User: A glycine, with no side chain to cover its backbone, lies in a strand at this site on a Nudix hydrolase domain-containing protein from the Microgenomates group. How does a nanobody fit there?
Target: MLTCYFENGKKTSLRHAVIDVMIIEQNRILLVKRAPHISNGNKWALPGGYVDRGEFINDTAIREAREETGYDIDLGPLFRVNDNPNRRNEDRQNISFIYLAKFVKKVGTMDKESTEIRWFDLDKLPEEEDFAFDHRDNIRLYLQHQKKPFLLPIIGKIDTYGI
Starting nanobody: QVQLQESGGGLVQAGGSLRLSCAASGNIPIIYASGWYRQAPGKEREFVASIYSSGITNYADSVKGRFTISRDNAKNTVYLQMNSLKPEDTAVYYCAVRVNWFSGPANSYDYWGQGTQVTVSS

Folding the sequences together gives this model.
């Protein structure tokens, strides 16, 4: 939760917007390993970050993918809005916009907030305790969508999708 | 159903330029990617260029710096500007689009045009 001030000086507490990107190629997903010194350090996560002032959320997705992985992406549909105020291992009250994407090309290297990027087979994911936050849930939802398609984006409680 | 029509091919001397157009018609959904491919006689079809809905472009090494892919969303048309043409560029050029997000990788396409001939004389 952010404590902040509007430009008119009024104090407030806000939930902040983040983007996460599920970069999927064939039967693999690209994950980043978070640096040891940040929240959920040394754990695997979806590439992503905060929506900057003046930025459209699609542009955030492309920028964060490039910064964290060094890859250009083909941005796809919005997959989920995760508005759960009680996310495990999370103290920031994020509202996460999760996009699907495909790999296009490598254009650089990952930034210092990540120590590694790696492709994982969707049937050989890291263990739950090795994922940052609740990011593994997004991959489980994607696998359910492949088995039995449903309308996107996913919004609200997710127990009705079999996870 | 999407239908694609290429135009702008023809005969040109080496060093010359052509601009290919690919107009989409029919019931046009979101186009996630558009691409150009070419096939010379006796050879397999090869990638030339692609443009994604994000504006990101990709090119085959053999055409980088000479060819430019672009699009006009208002006209549902994709272009290939071909400069500094060489006899090796002689081929039938095909445009393609991908409209199904969940089918195939980023370089797969759902609809193809009939092709337009480009002939570069020495």
């Amino acid at each position: 939760m952010l404590t902040c001030y509007f430009e008119n000086g009024k104090k407030t507490s806000l939930r902040h917007a983040v983007i996460d990107v599920m970069i999927i190629e064939q039967n693999r997903i690209l994950l980043v390993k978070r640096a040891p010194h940040i929240s959920n350090g040394n754990k695997w996560a979806l590439p992503g970050g905060y929506v900057d002032r003046g930025e459209f959320i699609n542009d955030t997705a492309i920028r964060e993918a490039r910064e964290e992985t060094g890859y250009d992406i083909d941005l796809g549909p919005l997959f989920r809005v995760n508005d759960n105020p009680n996310r495990r291992n999370e103290d920031r009250q994020n509202i996460s916009f999760i996009y699907l994407a495909k790999f296009v090309k490598k254009v650089g290297t990952m930034d210092k907030e990540s120590t590694e990027i790696r492709w994982f087979d969707l049937d050989k994911l890291p263990e739950e305790e090795d994922f940052a936050f609740d990011h593994r849930d997004n991959i489980r939802l994607y696998l359910q969508h492949q088995k039995k398609p449903f309308l996107l984006p996913i919004i609200g409680k997710i127990d009705t999708y079999g996870i | 159903q999407v239908q694609l029509q290429e135009s702008g091919g023809g005969l040109v001397q080496a060093g010359g330029s052509l601009r290919l157009s690919c107009a989409a018609s029919g019931n046009i959904p979101i186009i996630y990617a558009s691409g150009w491919y070419r096939q010379a006689p006796g050879k397999e079809r090869e990638f030339v260029a692609s443009i994604y809905s994000s504006g990101i472009t990709n090119y085959a090494d053999s055409v980088k710096g000479r060819f430019t892919i672009s699009r006009d969303n208002a006209k549902n048309t994709v272009y290939l500007q071909m400069n500094s043409l060489k006899p090796e560029d002689t081929a039938v050029y095909y445009c393609a689009v991908r409209v199904n997000w969940f089918s195939g990788p980023a370089n797969s396409y759902d609809y193809w045009g009939q092709g337009t001939q480009v002939t570069v004389s020495s």

Model: The structures are computed, and each binding outcome is judged from the modelled interface, with nothing measured. Numbering is sequential along each chain, without an antibody scheme. That glycine is target G76, covered by the nanobody's Y32 in CDR1 and W101 in CDR3, while CDR2 lies along target I62, D72, D74, V104 and K105. Each mutant changes the template, the best nanobody so far.

User: What do S54->T and P105->G do?

Model: Predicted binding is improved, so this mutant becomes the template. In CDR2, threonine's extra methyl may fill space: it keeps target I62 and adds L75. CDR3's G105, like the proline, only grazes the target, and binder Y32 gains target P77. Either change could be responsible.

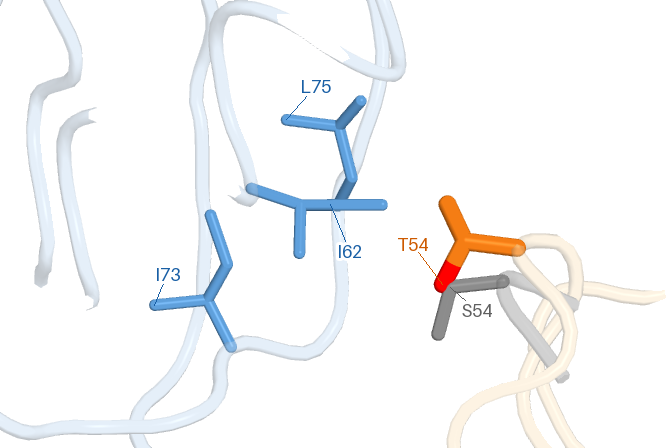
S54->T beside target I62, I73 and L75, with the old side chain gray, the new one orange and the target blue. Dashes in these pictures mark polar contacts in a single prediction; a bond that most other predictions lack is treated as absent in the text.

User: And Y32->W with W101->D?

Model: Predicted binding is greatly reduced, with no reliable pose. Binder W101 spans target D74 to P77 and L100 to K102 in the template. A small, charged aspartate probably cannot cover that largely nonpolar patch, though a bulkier ring at 32 may also interfere.

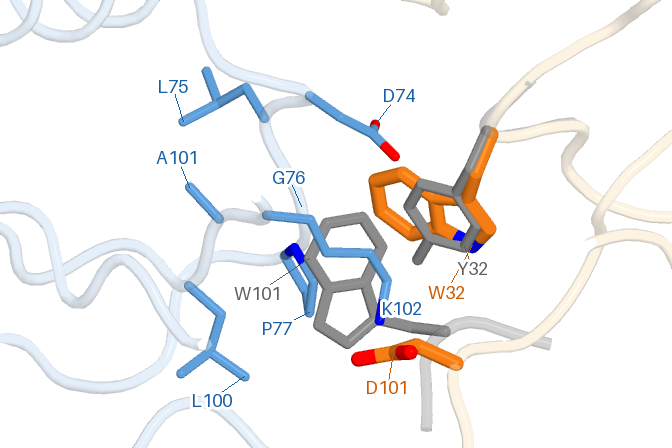
W101->D and Y32->W overlaid on the template's pose, near target G76, P77 and L100.

User: How about Y52->V and W101->R?

Model: They sharply reduce predicted binding and leave the placement uncertain. Arginine is long but lacks tryptophan's broad ring, and valine likely falls short of target D74 and V104, where CDR2's Y52 rests.

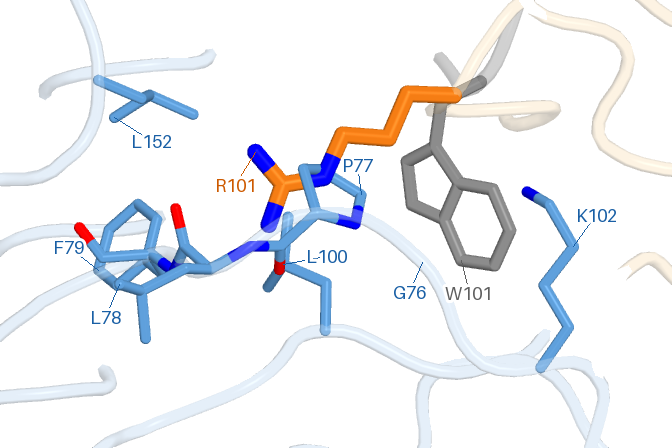
W101->R overlaid on the template's pose, near target P77, L100 and K102.

User: What about I56->V, T57->V and R98->K?

Model: Predicted binding is heavily reduced, and no dependable pose emerges. In the template, binder I56 touches target I62 and D72, T57 forms a backbone hydrogen bond with target K105, and CDR3's R98 makes a salt bridge to target D74. Lysine keeps the charge but perhaps not the geometry; the culprit is unresolved.

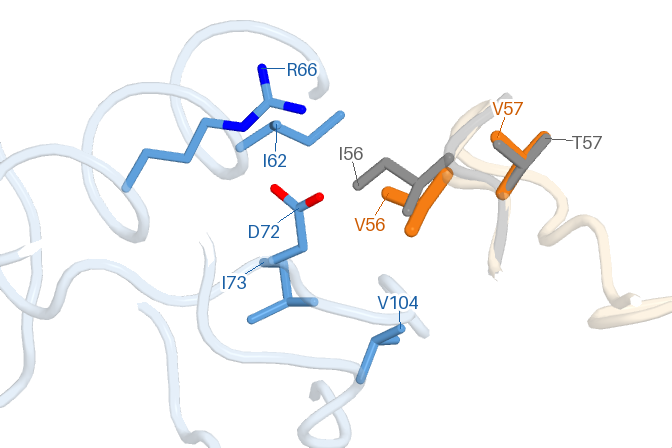
I56->V and T57->V overlaid on the template's pose, near target I62, D72 and V104.

User: And I56->V with G104->W?

Model: Predicted binding is reduced. Binder V56 trades target I62 for V104. The new CDR3 tryptophan reaches target I24, E25 and Q26, but the glycine's backbone hydrogen bond to target K102 disappears, although binder S103 forms one. Binder W101 also loses target D74, suggesting the bulk shifts the loop.

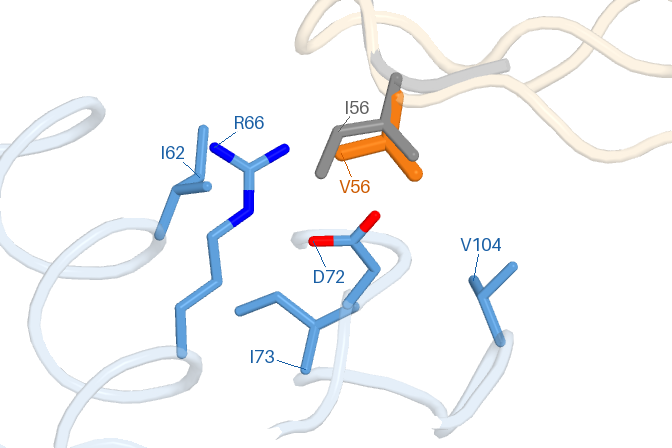
I56->V near target I62, D72 and V104.

User: What happens with Y52->Q and W101->T?

Model: The pair leaves predicted binding greatly reduced, without a trustworthy pose. Two aromatic rings give way to smaller polar groups, probably uncovering much of the target's strand surface.

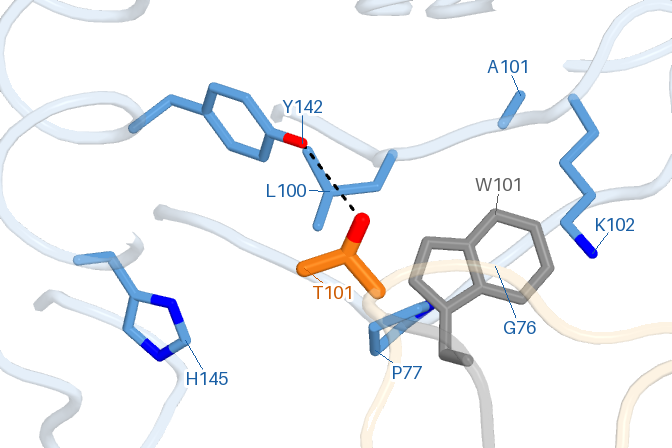
W101->T near target G76, P77, L100 and K102.

User: And Y52->H, I56->P and R98->Q?

Model: Predicted binding is steeply reduced, and the nanobody cannot be placed reliably. Neutral glutamine cannot form the salt bridge to target D74, histidine offers less surface than tyrosine, and proline may distort CDR2.

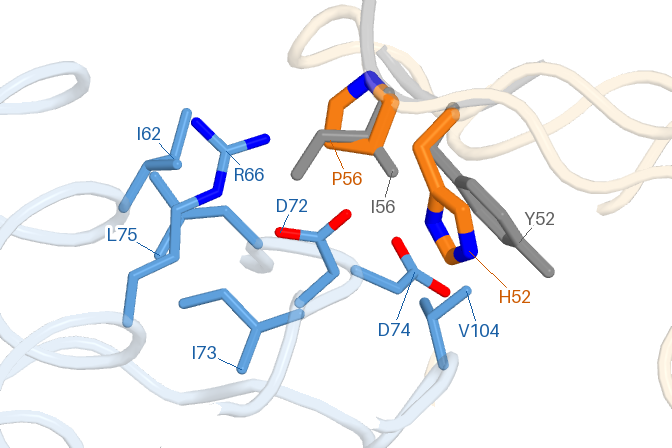
I56->P and Y52->H overlaid on the template's pose, near target D72, D74 and V104.

User: What do T54->S and I56->V give?

Model: Predicted binding is essentially unchanged, so the template stays. Serine loses target L75, and valine loses target I62 while keeping D72. Slight trimming seems tolerable here, which points toward G104->W as the earlier problem.

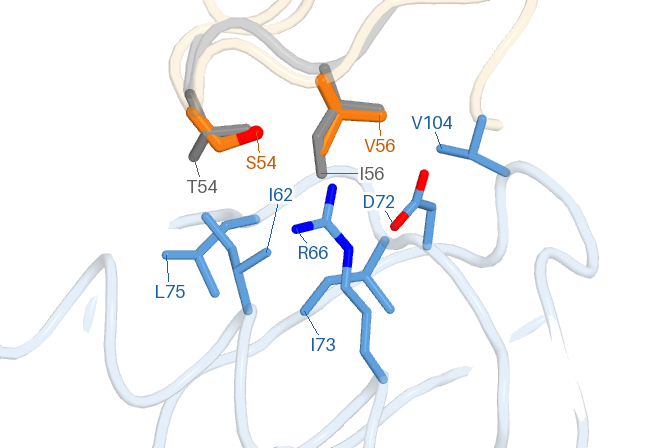
I56->V and T54->S near target I62, D72 and L75.

User: What about P29->R with I56->V?

Model: This mutant improves predicted binding and becomes the template. Position 29 in CDR1 makes no lasting target contact before or after, and V56 again loses target I62. Binder T54 gains a hydrogen bond to target I73's backbone, and binder N58 moves from target V104 to hydrogen-bond with K105. CDR2 may settle differently, but neither change earns sole credit.

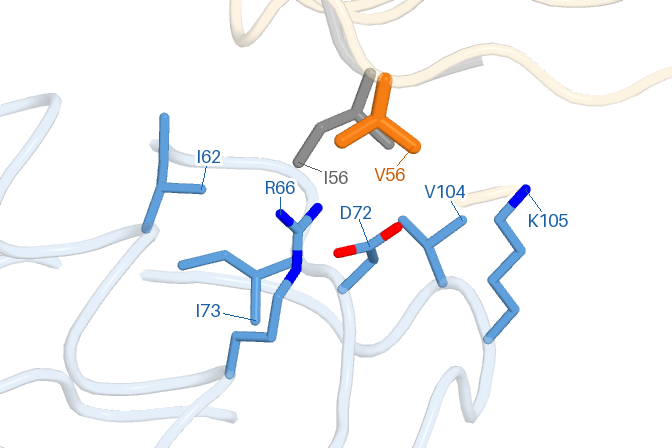
I56->V near target I62, D72, V104 and K105.

User: And T54->I with F102->Y?

Model: Predicted binding is greatly reduced, with no convincing pose. Isoleucine lacks the hydroxyl for bonding to target I73. CDR3's F102 nestles against target L100, H145 and L152, where tyrosine's hydroxyl may be hard to bury.

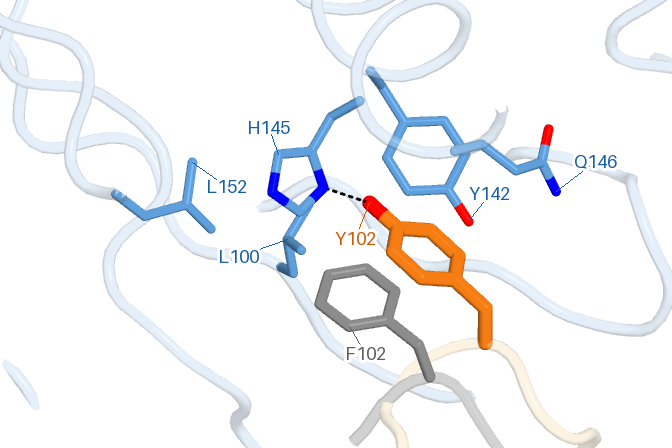
F102->Y near target L100, H145 and L152.

User: How do Y32->H and N58->E fare?

Model: They strongly reduce predicted binding. Histidine leaves target G76 and P77 and only brushes D74 and L75. Glutamate might be expected to attract target K105, yet it loses asparagine's hydrogen bond there and merely skims V104.

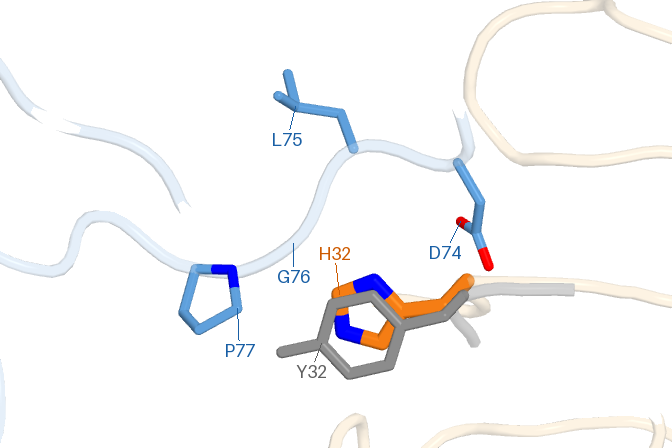
Y32->H near target D74, L75, G76 and P77.

User: What about N100->T and N107->D?

Model: Predicted binding is about unchanged, and the template stands. Neither CDR3 position holds a steady target contact, before or after. The hydrogen bonds from binder T54 and N58 vanish, so they may be dispensable.

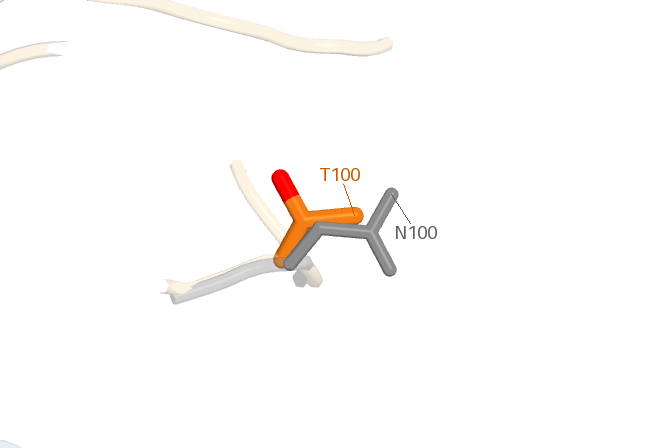
N100->T, with no target residue close enough to draw.

User: And R98->E with F102->L?

Model: Predicted binding is drastically reduced, and the pose is uncertain. Glutamate probably repels target D74, despite removing a positive charge near target K102. Leucine stays nonpolar but offers target L100, H145 and L152 no flat ring.

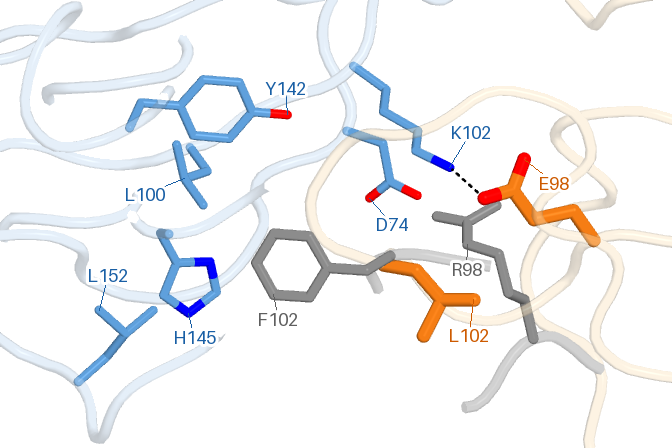
F102->L and R98->E near target D74, L100, K102 and H145.

User: What do V56->Q, N58->E and R98->H do?

Model: Together they greatly reduce predicted binding, leaving no reliable placement. Short, mostly neutral histidine is unlikely to preserve the salt bridge to target D74. The other changes disturb CDR2's contacts with target D72 and K105, so blame may be shared.

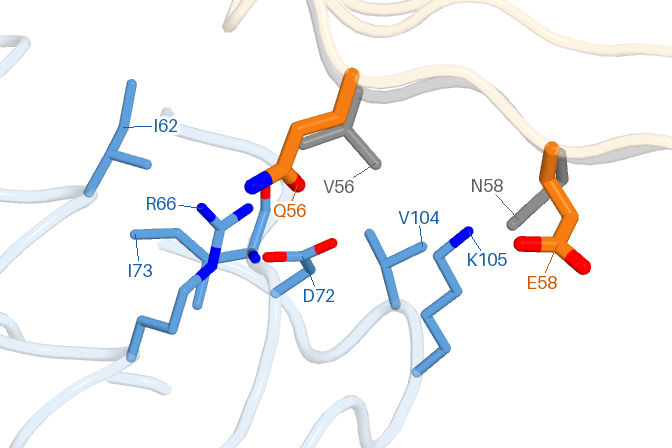
V56->Q and N58->E overlaid on the template's pose, near target D72, V104 and K105.

User: How about A33->L, N100->T and S103->D?

Model: Predicted binding is improved, and the template takes all three. None of these CDR1 and CDR3 positions touches the target consistently, before or after, so contacts do not explain the gain.

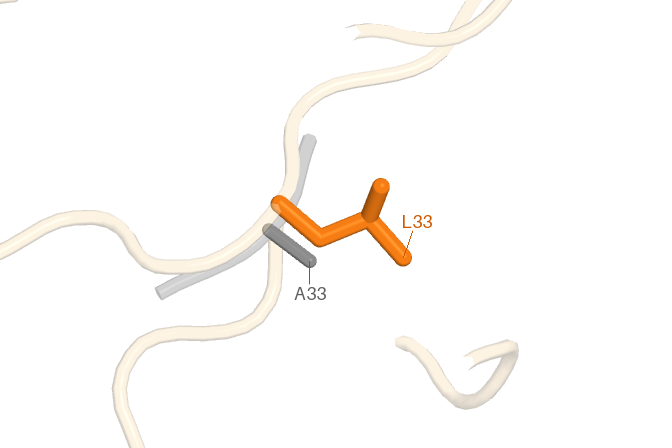
A33->L, with no target residue close enough to draw.

User: And T54->A, R98->L and F102->K?

Model: Predicted binding is severely reduced, without a credible pose. Alanine drops the hydroxyl facing target I73, leucine cannot pair with target D74, and lysine would bring charge against target L100 and L152.

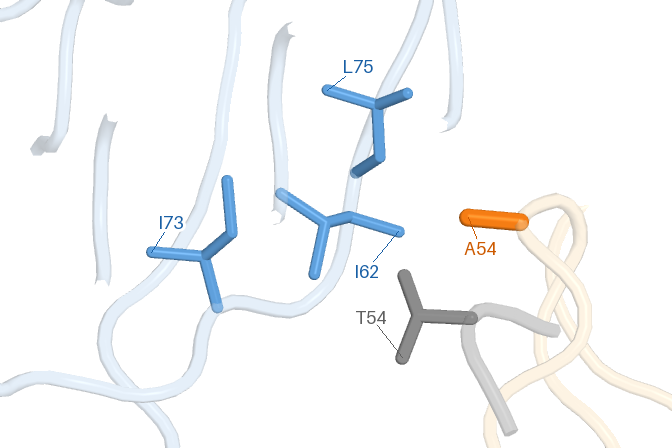
T54->A near target I62, I73 and L75.

User: Which design comes out best, and what does this target want?

Model: The best carries P29->R, A33->L, S54->T, I56->V, N100->T, S103->D and P105->G. Its modelled interface is confident, and predicted binding is greatly improved over the start.
Final nanobody: QVQLQESGGGLVQAGGSLRLSCAASGNIRIIYLSGWYRQAPGKEREFVASIYSTGVTNYADSVKGRFTISRDNAKNTVYLQMNSLKPEDTAVYYCAVRVTWFDGGANSYDYWGQGTQVTVSS

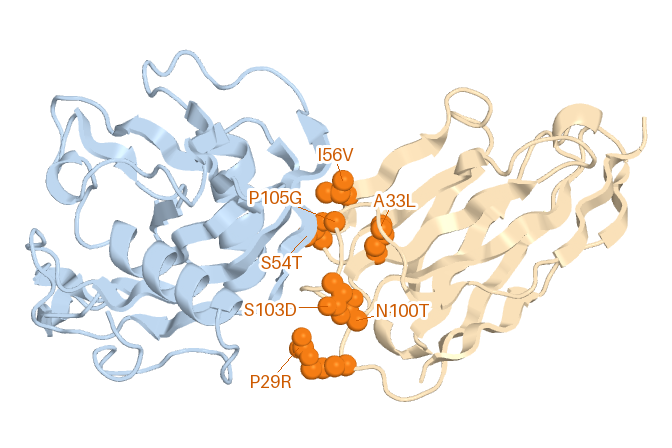
The final complex, with the target pale blue, the binder pale orange and side chains that differ from the start as orange spheres.

The predictions favor keeping an aromatic core on the binder: W101 across target G76, P77 and L100 to K102, F102 against target L100, H145 and L152, Y32 over target G76, and Y52 on target D74 and V104. They also favor binder R98 paired with target D74. Every mutant replacing one of these fares far worse, though always alongside other changes, so their individual importance is inferred.

Around that core, the models prefer threonine or serine at binder 54, valine or isoleucine at 56, and T57 and N58 facing target K105. Binder G104 leaves room for a backbone hydrogen bond to target K102. They disfavor shrinking or charging the rings, losing the arginine, glutamate at 58 and bulk at 104.